Biochemist: How does a nanobody grip a patch of tyrosines and aliphatic side chains bordered by loops carrying both kinds of charge? The site belongs to a ubiquitin-like domain-containing protein from Paramecium.

The target sequence is: MNQRFKCCTNESIQDRFTIIVENHENDRDYIEVTLNEKIFDVKKRIFNQQINPAKSQLYFKRTKLQNDQTIKDCQLKQDSMVYIIYGDNISE

The starting nanobody is: EVQLVESGGGLVQAGGSLRLSCVASGIDISGDLTAWYRQPPGNERDWVATIDDDLTLYADSVKGRFTVSRDNAKNTLYLQMNSLEPEDTATYYCWDNYEQIWGQGTLVTVSS

Predicted complex (target, then binder):
Amino acid sequence: MNQRFKCCTNESIQDRFTIIVENHENDRDYIEVTLNEKIFDVKKRIFNQQINPAKSQLYFKRTKLQNDQTIKDCQLKQDSMVYIIYGDNISE
Amino acid sequence: EVQLVESGGGLVQAGGSLRLSCVASGIDISGDLTAWYRQPPGNERDWVATIDDDLTLYADSVKGRFTVSRDNAKNTLYLQMNSLEPEDTATYYCWDNYEQIWGQGTLVTVSS
Repeated sequence: MNQRFKCCTNESIQDRFTIIVENHENDRDYIEVTLNEKIFDVKKRIFNQQINPAKSQLYFKRTKLQNDQTIKDCQLKQDSMVYIIYGDNISE
Repeated sequence: EVQLVESGGGLVQAGGSLRLSCVASGIDISGDLTAWYRQPPGNERDWVATIDDDLTLYADSVKGRFTVSRDNAKNTLYLQMNSLEPEDTATYYCWDNYEQIWGQGTLVTVSS
């Protein structure tokens, strides 16, 4: 009996989607995320890992996204527009 | 209706100072990410400075000369511009991230 058919369902694929991250120069990066992924881990991948996650902040609408929140906690979905700021005088 | 209105632009000599104001109405900008941009004549709009309640950021070209501030009680964003250079000549715009809106702009002309 082959057990692959049970574990190969679409559940992990259904959790994956793309958000749009834009910086102050209107550069955009398209980041694939999963619902249970933490914001801090997403920051590690933005702009080809050029952003220090501890020195950056993400905003969705009026909400600053906290590092320990998940994508689901932030109510992000396919094509959500997220703004990033970064620099030496930013912490978290 | 939601508006951002810039003021304080004008003609100033190189080396001089100018203070811009951006008054918001129809929204409360406290807690928002807000910014100043500028558009030099015949050029694209460039980022100048960003402020929220926790931080300030500046473009390298203005760092040390410009100071962004915000008075949340007056619902007003400010840009203090010191040591102005002719290259700072531009129309200055304020921007609110939450509403995705721009002001109409205020012209700053720096003469040599």

Structural biologist: Every structure and binding outcome here is computed rather than measured. Numbering runs sequentially along each chain, not by an antibody scheme. Each step is compared with the working design, the best so far.

Biochemist: What does p.Thr50Leu do in the binder's CDR2?

Structural biologist: Thr50 has no consistent partner, and predicted binding is unchanged. Leucine reaches target Ile85, apparently for little gain, so threonine stays.

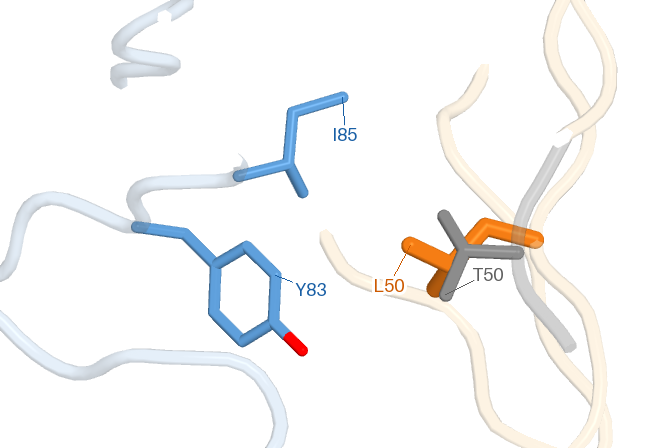
The p.Thr50Leu swap near target Tyr83 and Ile85, with the old side chain gray, the new one orange and target residues blue. Dashes in these pictures mark polar contacts in a single prediction; some don't hold up in repeat predictions, and the text doesn't count them.

Biochemist: And p.Asp32Ser in CDR1?

Structural biologist: Asp32 forms a salt bridge with target Arg62. The variant ranks about the same and is set aside. Serine only grazes that arginine, suggesting aspartate's bridge contributes little.

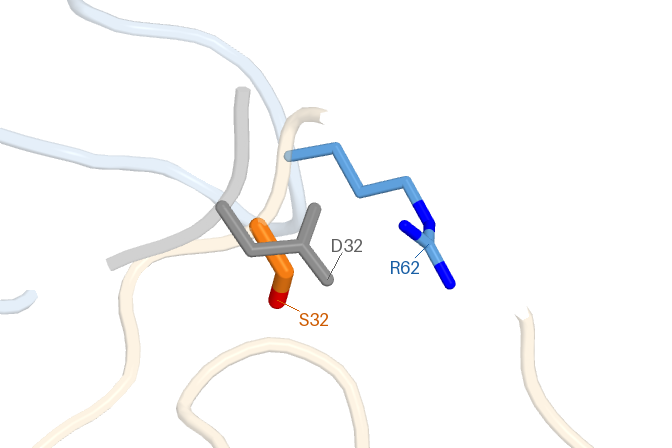
The p.Asp32Ser swap beside target Arg62.

Biochemist: What about p.Leu33Phe with p.Tyr98His?

Structural biologist: Leu33 in CDR1 rests on target Tyr59, Tyr83 and Ile85, and Tyr98 in CDR3 on target Lys61 and Arg62. The predicted effect is neutral, and neither is kept. Phenylalanine retains leucine's partners, while histidine's backbone hydrogen-bonds to target Arg62. The pose shifts, and new CDR2 contacts may offset losses in CDR1 and CDR3.

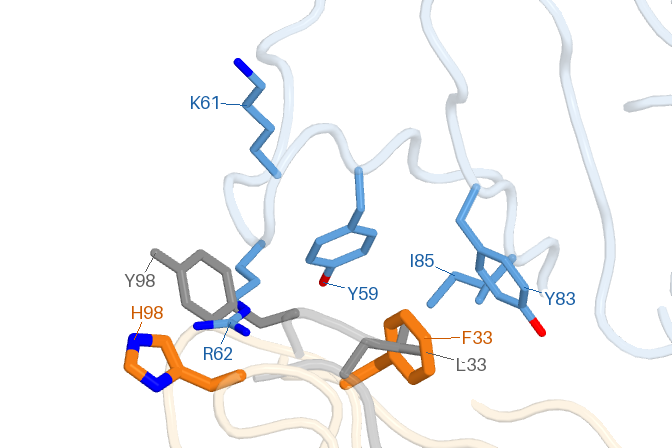
The p.Leu33Phe and p.Tyr98His swaps with target Tyr59, Lys61, Arg62, Tyr83 and Ile85.

Biochemist: How does p.Thr50Val with p.Asn97Trp fare?

Structural biologist: Thr50 lacks a steady contact, and Asn97 in CDR3 just brushes target Tyr59, Lys61 and Tyr83. Predicted affinity increases, and both swaps enter the working design. Valine meets target Ile85. Tryptophan covers target Tyr59, Met81, Val82 and Tyr83 and hydrogen-bonds to the Lys61 backbone. Its broad ring plausibly buries this hydrophobic surface, though this step cannot divide the credit.

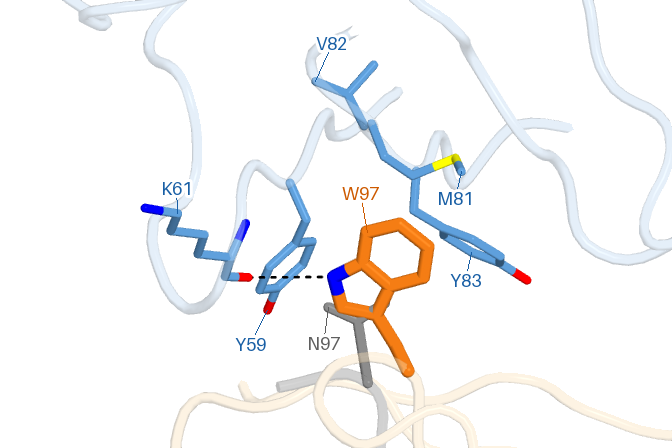
The p.Asn97Trp swap with target Tyr59, Lys61, Met81, Val82 and Tyr83.

Biochemist: And p.Asp28Asn with p.Ala59Trp?

Structural biologist: The backbone of Asp28 in CDR1 hydrogen-bonds to target Arg62, while Ala59 in CDR2 skims target Asn89. The pair ranks worse and is dropped. That bond disappears, tryptophan finds no additional packing, and binder Thr56 loses a hydrogen bond to target Ser91. Either swap could be responsible.

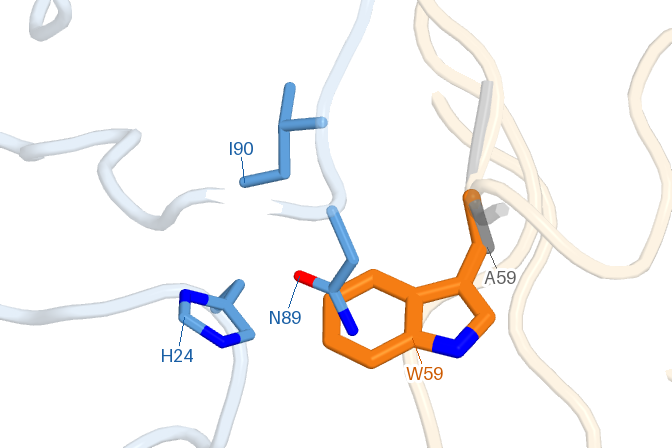
The p.Ala59Trp swap near target His24, Asn89 and Ile90, with the old binder overlaid on the new pose.

Biochemist: What happens with p.Trp97Leu?

Structural biologist: Trp97 spans target Tyr59 and Met81 through Tyr83, and bonds to the Lys61 backbone. Predicted binding is reduced, so tryptophan stays. Leucine reaches only the tyrosines, and CDR2 loses contacts with target Ser91 and Glu92. Hydrophobicity alone seems insufficient without the indole's size or hydrogen-bond donor.

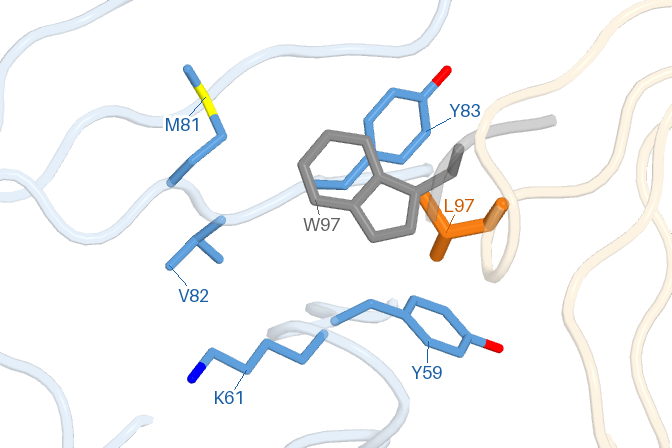
The p.Trp97Leu swap with target Tyr59, Lys61, Met81, Val82 and Tyr83.

Biochemist: And p.Val50Thr together with p.Trp97Leu?

Structural biologist: Val50 touches target Ile85, and Trp97 covers the patch around target Tyr83. This is expected to hurt, and neither is adopted. Threonine hardly reaches the isoleucine, and leucine again holds only the tyrosines. Since leucine ranks worse by itself, valine's contribution remains unresolved.

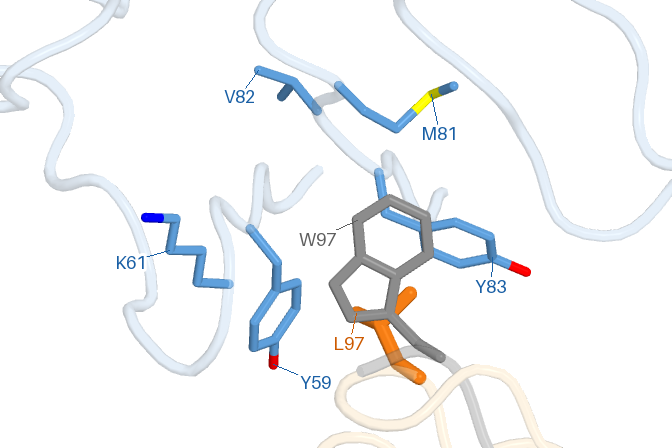
The p.Trp97Leu swap from this pair, facing target Tyr59, Lys61, Met81, Val82 and Tyr83.

Biochemist: What about the charge reversal p.Asp28Lys?

Structural biologist: Asp28 bonds to target Arg62 through its backbone. Predicted binding is unchanged, and aspartate remains. Lysine makes the same bond, which probably explains why the charge matters little.

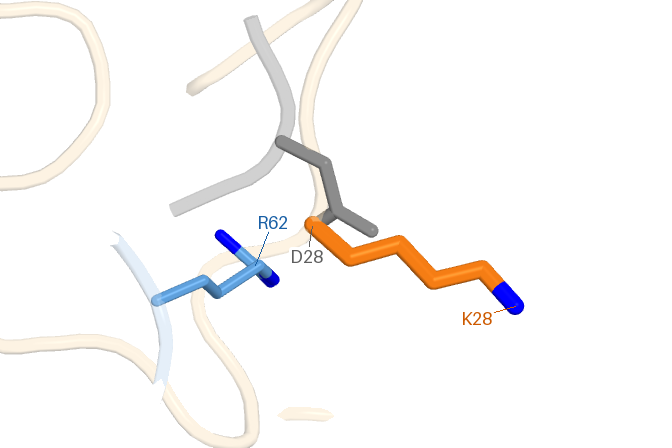
The p.Asp28Lys swap beside target Arg62.

Biochemist: And p.Leu57Lys in CDR2?

Structural biologist: Leu57 nestles among target His24, Ile85, Tyr86, Gly87, Asn89 and Ile90. Predicted affinity decreases, so leucine stays. Lysine loses both isoleucines and the asparagine, and binder Thr56 loses its bonds to target Ser91. A charged tip likely suits this hydrophobic niche poorly.

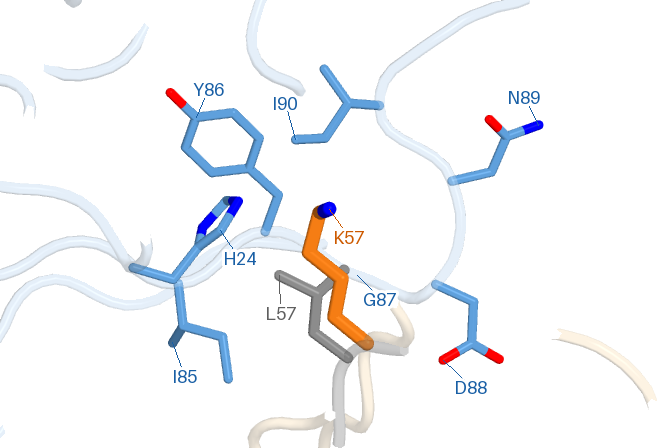
The p.Leu57Lys swap among target His24 and Ile85 through Ile90.

Biochemist: What does p.Asp52Tyr do?

Structural biologist: Asp52 in CDR2 hydrogen-bonds to target Tyr59 and lies against it and Ile85. The variant ranks about level and is not kept. Tyrosine retains only the packing on target Tyr59, and binder Asp54 loses its bridge to target Lys64. Binder Tyr37 gains target Asn26, but the contacts do not clearly explain the tie.

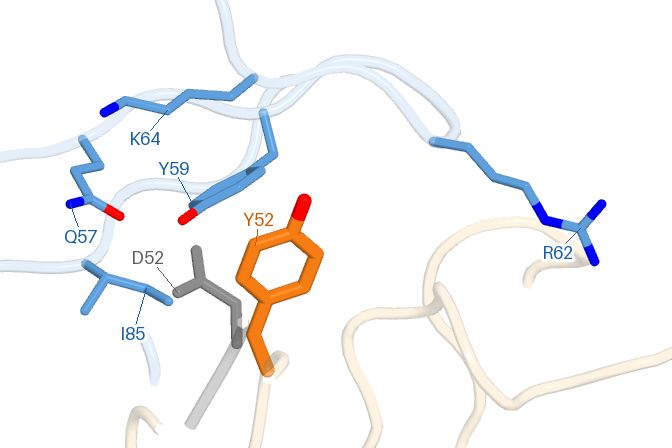
The p.Asp52Tyr swap with target Gln57, Tyr59, Arg62, Lys64 and Ile85.

Biochemist: How about p.Trp97Asn?

Structural biologist: This removes the ring lying across target Tyr59 and Met81 through Tyr83. The predicted effect is negative, and tryptophan is retained. Asparagine packs against target Tyr83 alone. Because binder Val50 is still present, this supports a contribution from tryptophan itself, probably through wider coverage.

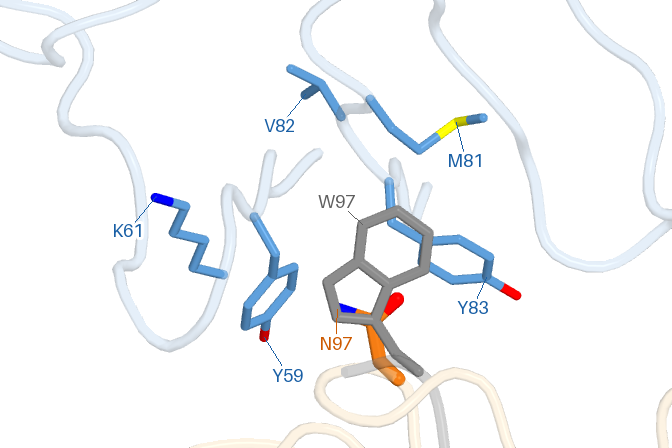
The p.Trp97Asn swap with target Tyr59, Lys61, Met81, Val82 and Tyr83.

Biochemist: And p.Asp32Glu?

Structural biologist: Asp32 pairs with target Arg62. Predicted binding is improved, and glutamate joins the working design. It keeps the salt bridge and also packs against the arginine, which gains another bridge from binder Glu99. The extra methylene may let both acids engage it.

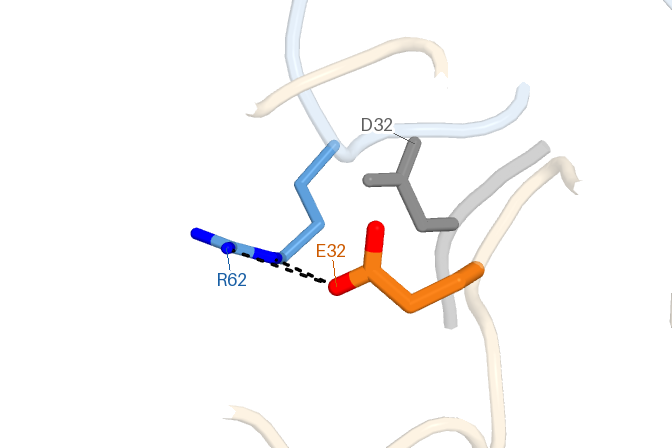
The p.Asp32Glu swap beside target Arg62.

Biochemist: What comes of p.Leu55Asn in CDR2?

Structural biologist: Leu55 leans on target Ser56 and Gln57. Predicted affinity holds about steady, so leucine remains. Asparagine instead contacts target Ile85 and Ile90 and hydrogen-bonds to the Ser91 backbone, apparently an even trade.

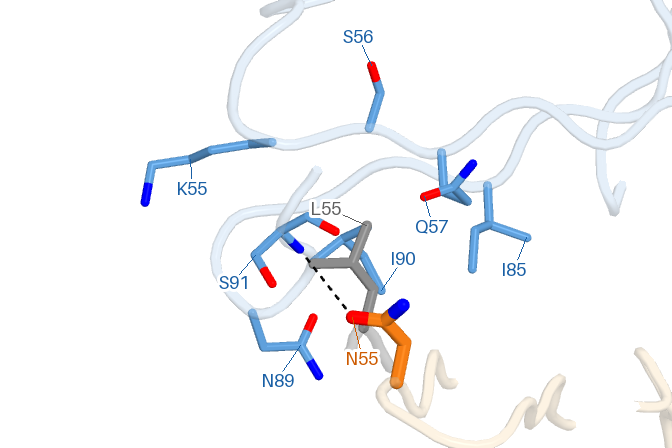
The p.Leu55Asn swap near target Ser56, Gln57, Ile85, Ile90 and Ser91.

Biochemist: And next door, p.Thr56Ser?

Structural biologist: In this working design, Thr56 only lightly touches target Asn89, Ile90 and Ser91. Serine ranks worse and is discarded. It makes a backbone-to-backbone hydrogen bond with target Asp88, while binder Trp97 loses target Met81 and Val82. Threonine's branching may help position the loop, though that link is uncertain.

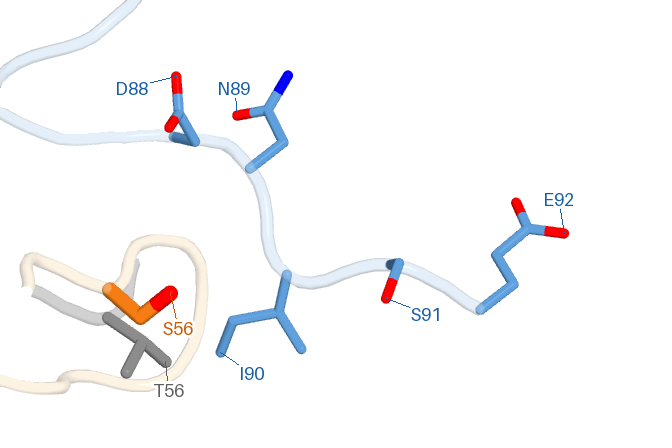
The p.Thr56Ser swap alongside target Asp88 through Glu92.

Biochemist: What about p.Asp54Arg?

Structural biologist: Asp54 in CDR2 hydrogen-bonds to target Gln57 and bridges to Lys64. Predicted affinity increases greatly, and arginine is carried forward. It hydrogen-bonds to the backbones of target Ala54 and Ser56, and both packs and forms a salt bridge with Glu92. Binder Asp53 takes over target Lys64. Arginine's reach likely adds partners while its neighbor preserves the old charge pairing.

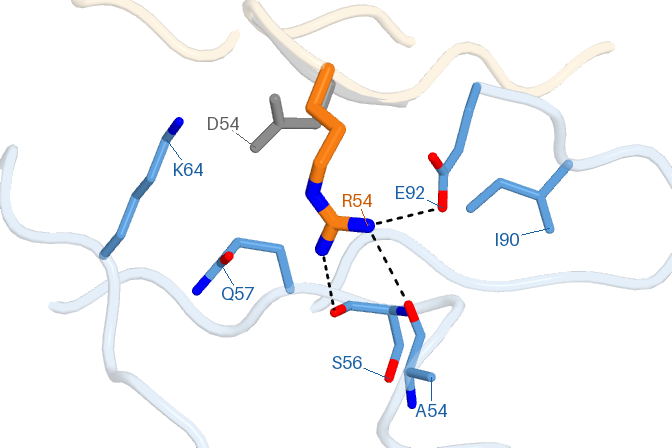
The p.Asp54Arg swap with target Ala54, Ser56, Gln57, Lys64 and Glu92.

Biochemist: What does p.Glu32Asp do in this setting?

Structural biologist: Glu32 lies along target Arg62 and pairs with its charge. Shortening it is expected to hurt, so glutamate stays. Aspartate keeps its own bridge, but the packing and binder Glu99's bridge vanish, suggesting that length matters beyond charge.

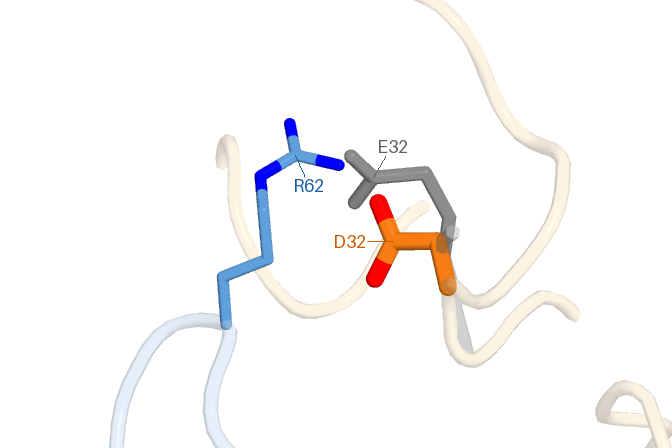
The p.Glu32Asp swap beside target Arg62.

Biochemist: And p.Glu32Gly?

Structural biologist: Glu32 starts with the same hold on target Arg62. Predicted binding is reduced, and glycine is rejected. It scarcely contacts target Tyr59 and Arg62, and binder Glu99's bridge disappears again, consistent with glutamate organizing this cluster.

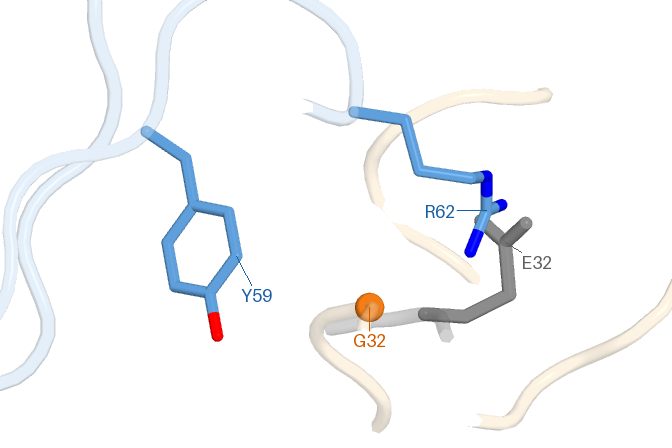
The p.Glu32Gly swap near target Tyr59 and Arg62.

Biochemist: Which design ranks best overall?

Structural biologist: The one carrying p.Asp32Glu, p.Thr50Val, p.Asp54Arg and p.Asn97Trp. It ranks far better than the start, with a confidently predicted interface.

Its sequence is: EVQLVESGGGLVQAGGSLRLSCVASGIDISGELTAWYRQPPGNERDWVAVIDDRLTLYADSVKGRFTVSRDNAKNTLYLQMNSLEPEDTATYYCWDWYEQIWGQGTLVTVSS

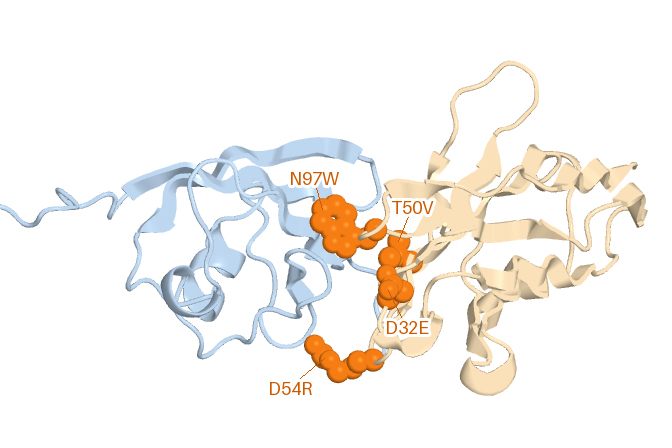
The whole final complex, with the target pale blue, the binder pale orange and side chains differing from the start as orange spheres.

Biochemist: So what does this target want from a binder?

Structural biologist: The predictions favor a hydrophobic center with long charged side chains around it. Binder Trp97 covers the patch around target Tyr83, Leu57 sits against target Ile85 and Ile90, and binder Leu33 and Val50 add packing, though valine's own benefit is unproven. At the edges, they favor binder Glu32 against target Arg62, and binder Arg54 reaching target Glu92 and nearby backbone, with binder Asp53 serving target Lys64.

Binder positions 28, 52 and 55 tolerate the single swaps tried. The predictions argue against leucine or asparagine at binder position 97, lysine at 57, serine at 56, and shortening the glutamate at 32.